# Shaping a minibinder for a Streptomyces response regulator

The binder covers a surface of helices, strands and connecting loops on its target, a DNA-binding response regulator from Streptomyces. All structures and outcomes here are computed predictions, and real binding may differ.

Target sequence: MGSTGAGTDAGAETGAGTDTDAGTDAGLGGDVGGRQGGEDLVRVLVVDDHPVFRMGMAALLGSLPGIVVAGEADTADAAVAAVVAQRPDVVVMDLNLGERDASGVEATREILRLCPGTAVLVVTMLDDDASVFASIRAGARGYLLKGAGPAEVERAVRAVANGEVILGPAVAGRAVAHLTGTASAAPAPDALGGLTAREREVLDLVARGLDNRVISRHLTLSQKTVRNHLSNILTKLQATSRGEVIVRARRAGLGGP

Starting binder, 63 residues: PARIEIKDGWIILSFAEDQRERFLELFDALFFRRAAEDGGPGNLTPRDVLNIFAETIRQLNAQ

A model of the two together, with the target as the first chain:
Amino acid sequence: MGSTGAGTDAGAETGAGTDTDAGTDAGLGGDVGGRQGGEDLVRVLVVDDHPVFRMGMAALLGSLPGIVVAGEADTADAAVAAVVAQRPDVVVMDLNLGERDASGVEATREILRLCPGTAVLVVTMLDDDASVFASIRAGARGYLLKGAGPAEVERAVRAVANGEVILGPAVAGRAVAHLTGTASAAPAPDALGGLTAREREVLDLVARGLDNRVISRHLTLSQKTVRNHLSNILTKLQATSRGEVIVRARRAGLGGP
Amino acid sequence: PARIEIKDGWIILSFAEDQRERFLELFDALFFRRAAEDGGPGNLTPRDVLNIFAETIRQLNAQ
């Protein structure tokens, strides 16, 4: 644009022109709990094994008034240890931590058993109803998808810190639409796109209600091979049970009418 | 009293912190009962989510 010489007095031009305060100045010198009027401060632990998302969430939360990031963790075990040590008000928890010893659901349950005053807000890629149920059963107070915007994250963190249980619009909208008989008929454009052709064949037969023995005969595979395909399907769909796999497959048009 | 509401596209459940353990007990009981009727926990639908939440809140208020 044509505004060329305006930069010479930049420091005085706009008081709102402060550098992006996304810097971590909130943690240094002032983290001894001695901030003026800090009784409304919400201390948050961020748990995710994806470094970029974890760093982005921490930066977002640290930029919000009255919210500080008390720590980060990238495994379920580290999360539990950090909660016991730091007693945060809120844990922002991903359910799929990519670990072999514990899932985010199990970590949620253990955190709340050990520190019942802590609230858990789930923020994850999983958008199926079984994952929502499992999270609530474990004691989570909020459930958001990772596509949630900054305002949604802020609202959810404050709500769960204040004792509410809250489901974000993406999950809530699907649940409400189902009850009105207007359940989403729009297929996820690539709901099964991560599956191989063989995995899709197995999934179709599972969705028809066939057991592994019948499936193995249909596809001329060993039962061990069918079981391995099902395990891979569960992993790729981030599903926790065979029943969840069947539901997702049928919603994607598999398993016949 | 405990309540469920839909506001601005959100589902919000409100109950006192000392009701949380009872909420989870009721939710689990209703969840497992409904899952057994439907042939397994993976068969629950979005409608089941809202119904289980609403019934849990109703039973919690009856305590």

Each candidate makes swaps in the parent sequence, the best binder so far, and is compared with it.

## 1. V49L

Problem: Binder Val49, in helix 2, has no assignable contacts because the starting design cannot be placed reliably. What does V49L do?

Solution: The modelled interface improves greatly, and the swap is kept. Leu49 rests against target Phe133, probably helped by its longer hydrophobic side chain.

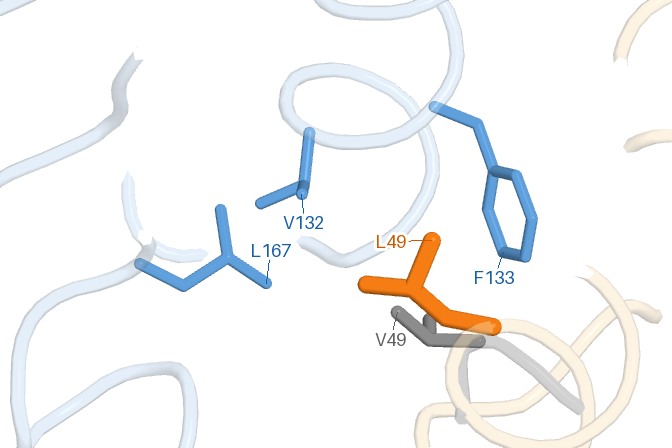
V49L, with the old binder overlaid on the new pose, shows the old side chain gray, the new one orange and target Val132, Phe133 and Leu167 blue. Each close-up shows one of several predicted models, with close polar atoms joined by dashes; only those that persist from model to model count as bonds in the text.

## 2. I6R+L13I+L24F+F31N

Problem: Binder Ile6, Leu13 and Leu24 touch target Val176, Val165 and Gly139 respectively, while binder Phe31 meets target Phe133 and Arg137. How does I6R+L13I+L24F+F31N fare?

Solution: The modelled interface deteriorates sharply. The binder loses any reliable placement, perhaps because polar groups replace hydrophobic ones at positions 6 and 31.

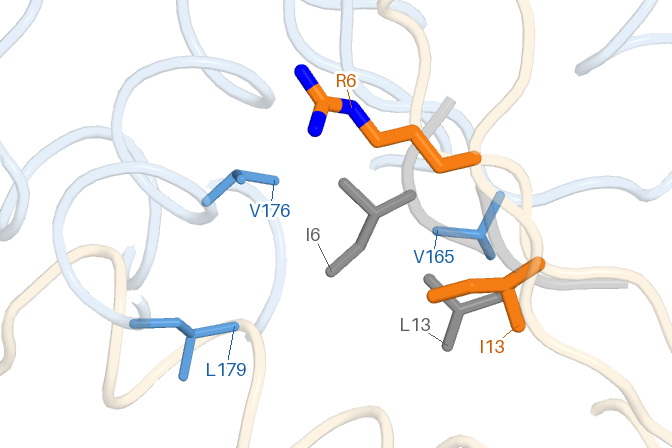
L13I and I6R with target Val165, Val176 and Leu179.

## 3. I12T

Problem: Binder Ile12, in strand 2, touches target Glu164 and Ile166. What follows from I12T?

Solution: The modelled interface holds steady, and the parent sequence stays. Thr12 keeps only target Glu164, suggesting that the other contact is dispensable.

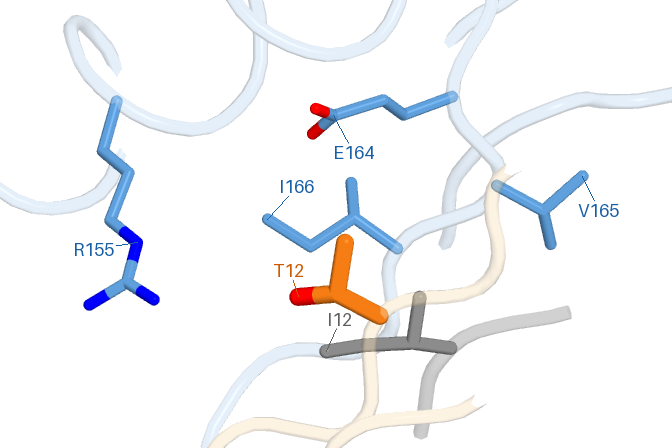
I12T with target Arg155, Glu164, Val165 and Ile166.

## 4. D38V

Problem: Binder Asp38, in helix 1, has no consistent target partner. What does D38V do?

Solution: It improves the modelled interface and joins the parent sequence. Val38 also lacks a partner, so contacts do not explain the gain.

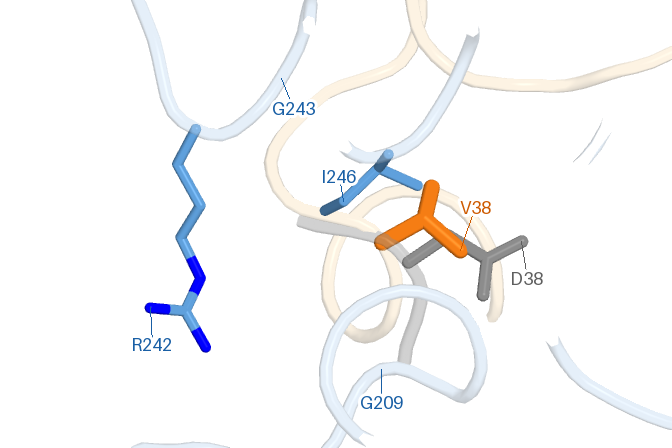
D38V with target Gly209, Arg242, Gly243 and Ile246.

## 5. D8A+I12F+F27V+T45I

Problem: Binder Phe27, in helix 1, lies against target Phe133, Ile136 and Arg137, and binder Ile12 against target Glu164 and Ile166. The binder's loop residues Asp8 and Thr45 only graze the surface. What about D8A+I12F+F27V+T45I?

Solution: The modelled interface deteriorates greatly. Phe12 reaches target Arg155 and Ile45 reaches target Arg250, but Val27 loses most of the ring's packing, one possible cause.

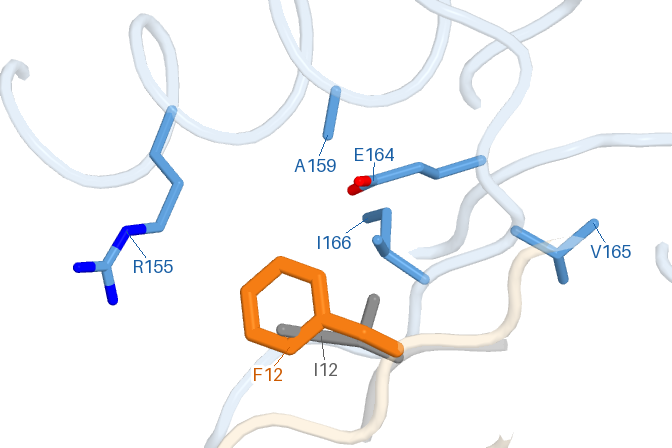
I12F with target Arg155, Glu164 and Ile166.

## 6. W10Y+S14R+R47L+I52Q

Problem: Binder Trp10, in strand 2, covers a patch including target Leu144, Glu152 and Ala156. Binder Ser14 brushes target Glu164, while binder Arg47 and Ile52 touch target His178 and Phe133 respectively. How does W10Y+S14R+R47L+I52Q compare?

Solution: The modelled interface deteriorates markedly. The binder shifts, and although Arg14 forms a salt bridge with target Glu164, Tyr10 loses those three patch residues. Its smaller ring may be partly responsible.

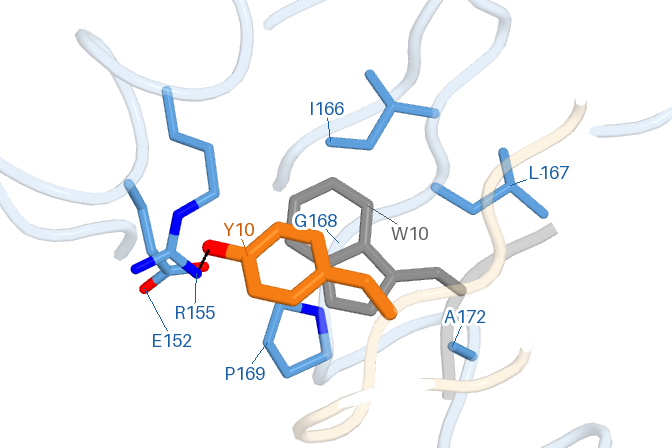
W10Y with target Glu152, Arg155, Ile166 and Pro169.

## 7. L13V

Problem: Binder Leu13, in strand 2, meets target Val165 through packing and a backbone hydrogen bond. What happens with L13V?

Solution: The modelled interface deteriorates. Val13 retains the hydrogen bond but not the packing, probably because it is too short.

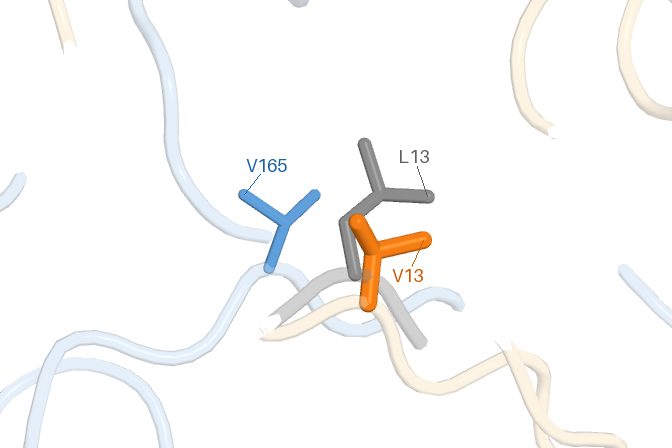
L13V with target Val165.

## 8. A54R

Problem: Binder Ala54, in helix 2, makes no lasting target contact. Does A54R matter?

Solution: The modelled interface is essentially unchanged, and Ala54 stays. Arginine only skims target Leu179, apparently adding little.

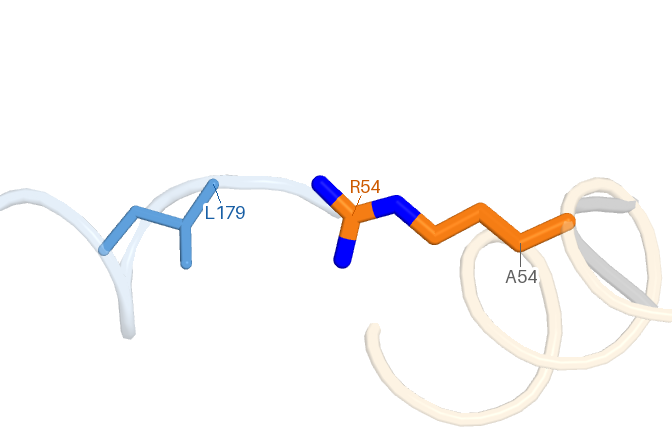
A54R with target Leu179.

## 9. F32Q

Problem: Binder Phe32, in helix 1, leans on target Arg137. What does F32Q bring?

Solution: Little changes in the modelled interface, and Phe32 stays. Glutamine hardly reaches target Arg137, suggesting that this packing is secondary.

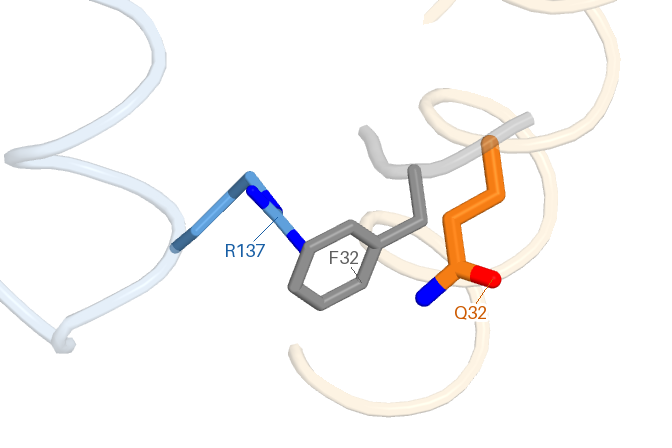
F32Q with target Arg137.

## 10. I12F+F31E+R47T+F53M

Problem: In the binder, Ile12 touches target Glu164 and Ile166, Phe31 target Phe133 and Arg137, Arg47 target His178, and Phe53 target Ile136 and Leu167. What results from I12F+F31E+R47T+F53M?

Solution: The modelled interface deteriorates steeply. Glu31 forms a salt bridge with target Arg137 and Thr47 hydrogen-bonds to target His178, but the binder moves and Met53 loses target Ile136. The polar gains may not make up for two lost rings.

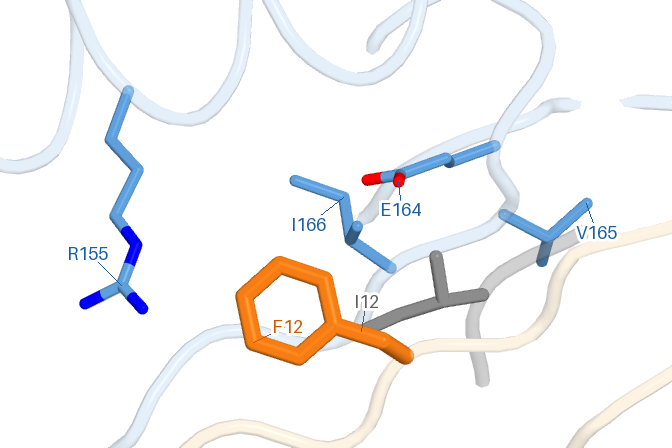
I12F with target Arg155, Glu164, Val165 and Ile166.

## 11. F31L

Problem: Binder Phe31, in helix 1, sits against target Phe133 and Arg137. What does F31L do alone?

Solution: With this swap the modelled interface deteriorates greatly. Leu31 touches both partners, but the binder repositions and loses packing elsewhere. A flat ring probably suits these planar target groups better than a branched chain.

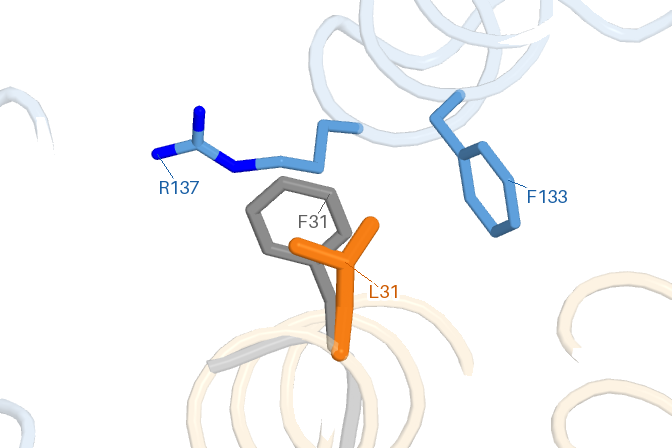
F31L with target Phe133 and Arg137, the old binder overlaid on the new pose.

## 12. E17P+L44V+R47V+D48Y

Problem: In the binder, Glu17 forms a salt bridge with target Arg141, Arg47 touches target His178, and Leu44 touches target Phe133, which Asp48 grazes. How does E17P+L44V+R47V+D48Y fare?

Solution: The modelled interface deteriorates severely. Both valines keep the old partners, but Pro17 loses the salt bridge and the binder shifts. The missing charge pair may contribute.

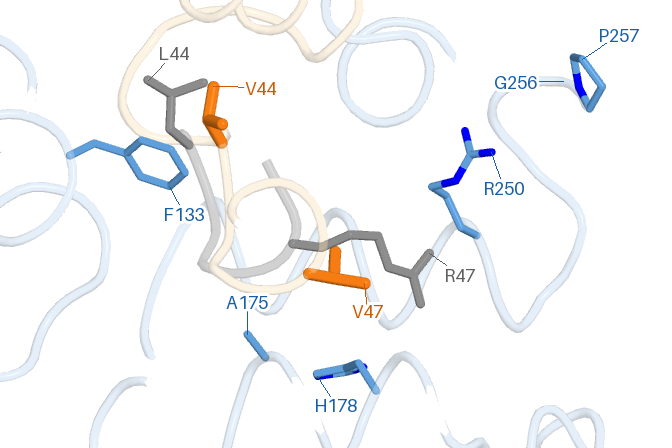
R47V and L44V with target Phe133, Ala175, His178 and Arg250.

## 13. L24Y+F31Y+G42E+A54R

Problem: Binder Leu24, in helix 1, touches target Gly139, and binder Phe31 target Phe133 and Arg137. Binder Gly42 and Ala54 lack regular partners. What about L24Y+F31Y+G42E+A54R?

Solution: The modelled interface improves, and all four swaps enter the parent sequence. Tyr24 adds packing with target Ile136 and hydrogen bonds to the backbone of target Gly139 and Ala140. Tyr31 keeps both partners, Glu42 finds none, and Arg54 skims target Leu179. Tyr24 is a plausible contributor, though no candidate isolates it.

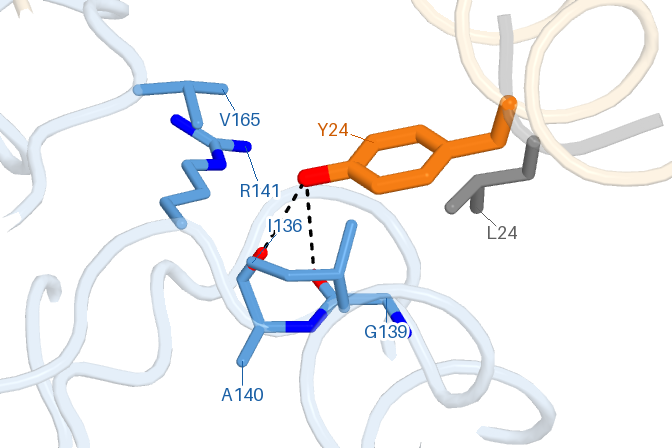
L24Y with target Ile136, Gly139 and Ala140.

## 14. L13A+F15A+F32L+L50D

Problem: Binder Leu13 and Phe15 touch target Val165, binder Phe32 target Arg137, and binder Leu50 target Ala175, Val176 and Leu179. What does L13A+F15A+F32L+L50D do?

Solution: Here the modelled interface deteriorates sharply. Neither alanine packs against target Val165, and Asp50 retains only target Leu179. Lost bulk and a charge on a hydrophobic patch are likely costs.

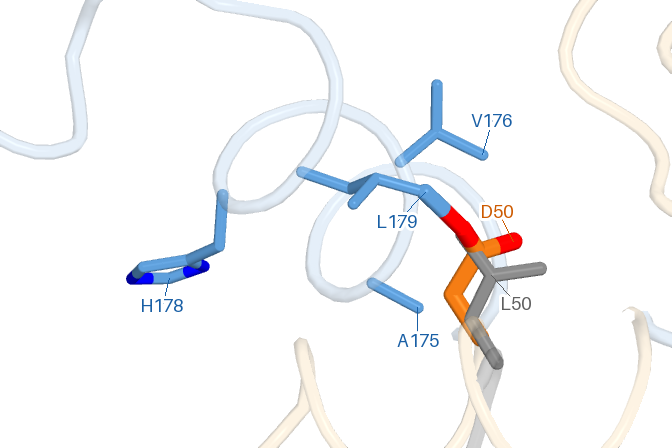
L50D with target Ala175, Val176, His178 and Leu179.

## 15. K7R+L44A+R47L+F53L

Problem: In the binder, Lys7 brushes target Arg155, Leu44 meets target Phe133, Arg47 target His178, and Phe53 target Ile136 and Leu167. How does K7R+L44A+R47L+F53L compare?

Solution: The modelled interface deteriorates. The first three positions keep their partners, but the binder shifts and Leu53 only grazes target Leu167, hinting that the ring matters.

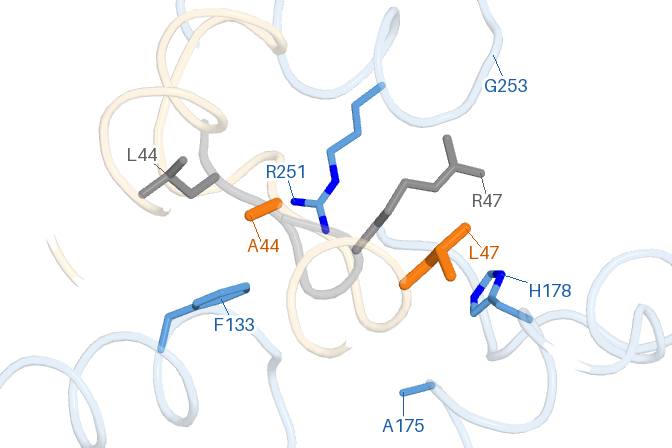
R47L and L44A with target Phe133, Ala175 and His178.

## 16. F32Y

Problem: Binder Phe32 still rests on target Arg137. What follows from F32Y?

Solution: The modelled interface stays level, and the swap is not kept. Tyr32 adds a hydrogen bond to that arginine, perhaps worth little in competition with water.

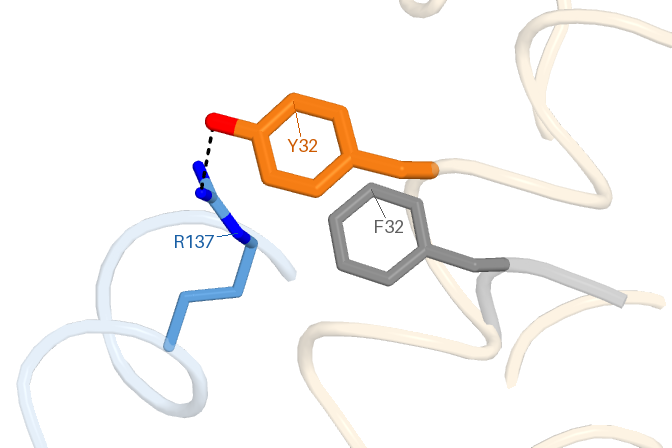
F32Y with target Arg137.

## 17. A16K

Problem: Binder Ala16, in a loop, has no stable target contact. Does A16K matter?

Solution: The parent sequence stays, as the modelled interface is much the same. Lys16 finds no partner either, which probably explains this.

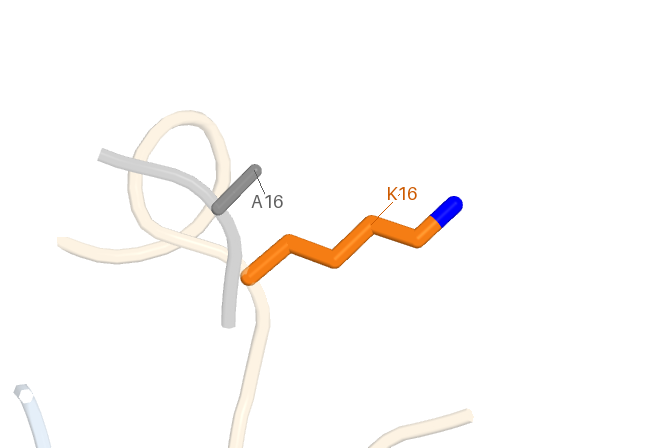
A16K, with no target residue near enough to draw.

## 18. D48P

Problem: Binder Asp48, in helix 2, now forms a salt bridge with target Arg250. What happens with D48P?

Solution: The modelled interface deteriorates greatly. Pro48 meets target Phe133, the bridge disappears and the binder shifts. Both the lost charge and proline's constrained backbone could contribute.

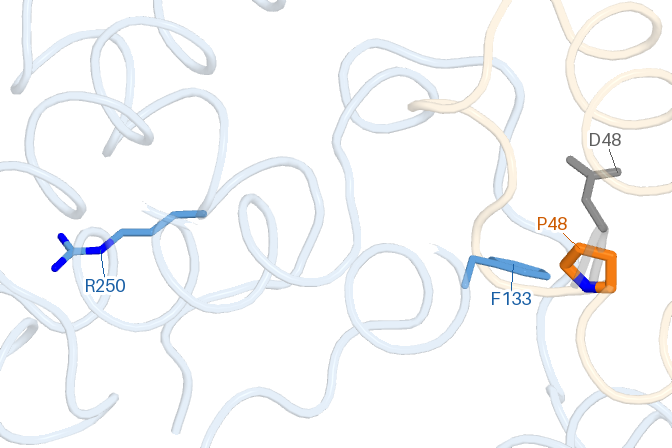
D48P with target Phe133 and Arg250.

## What this target wants

Candidate 13 is the best overall, carrying L24Y+F31Y+D38V+G42E+V49L+A54R. Its modelled interface is confidently placed and improves greatly on the start.

Final sequence: PARIEIKDGWIILSFAEDQRERFYELFDALYFRRAAEVGGPENLTPRDLLNIFRETIRQLNAQ

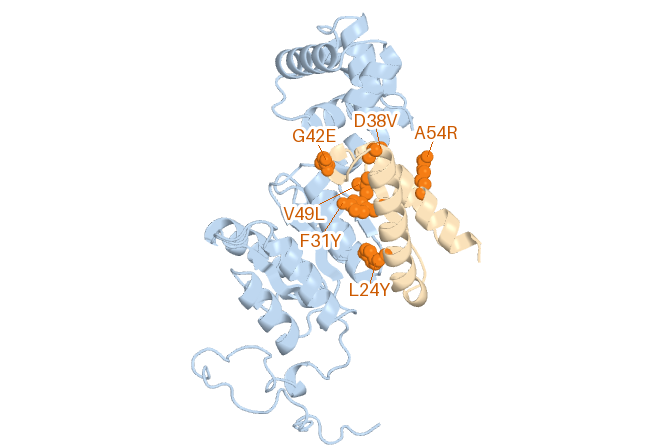
The final complex shows the target pale blue, the binder pale orange and side chains that differ from the start as orange spheres.

The predictions favor a binder whose strand 2 pairs, through Ile11 and Leu13, with the backbone of target Leu167 and Val165, surrounded by hydrophobic packing. Single swaps support leucine over valine at binder positions 13 and 49, an aromatic ring at 31 against target Phe133 and Arg137, and aspartate over proline at 48. Valine at 38 helps for unexplained reasons.

Grouped swaps point less firmly to binder Trp10 on its broad patch, Tyr24 at the target loop, rings at 15, 27 and 53, and Leu50 against target Val176. Binder positions 12, 16, 32 and 54 tolerate the single swaps tried. The predictions argue against shrinking the central hydrophobic side chains or making them polar, even in candidates that gain a salt bridge.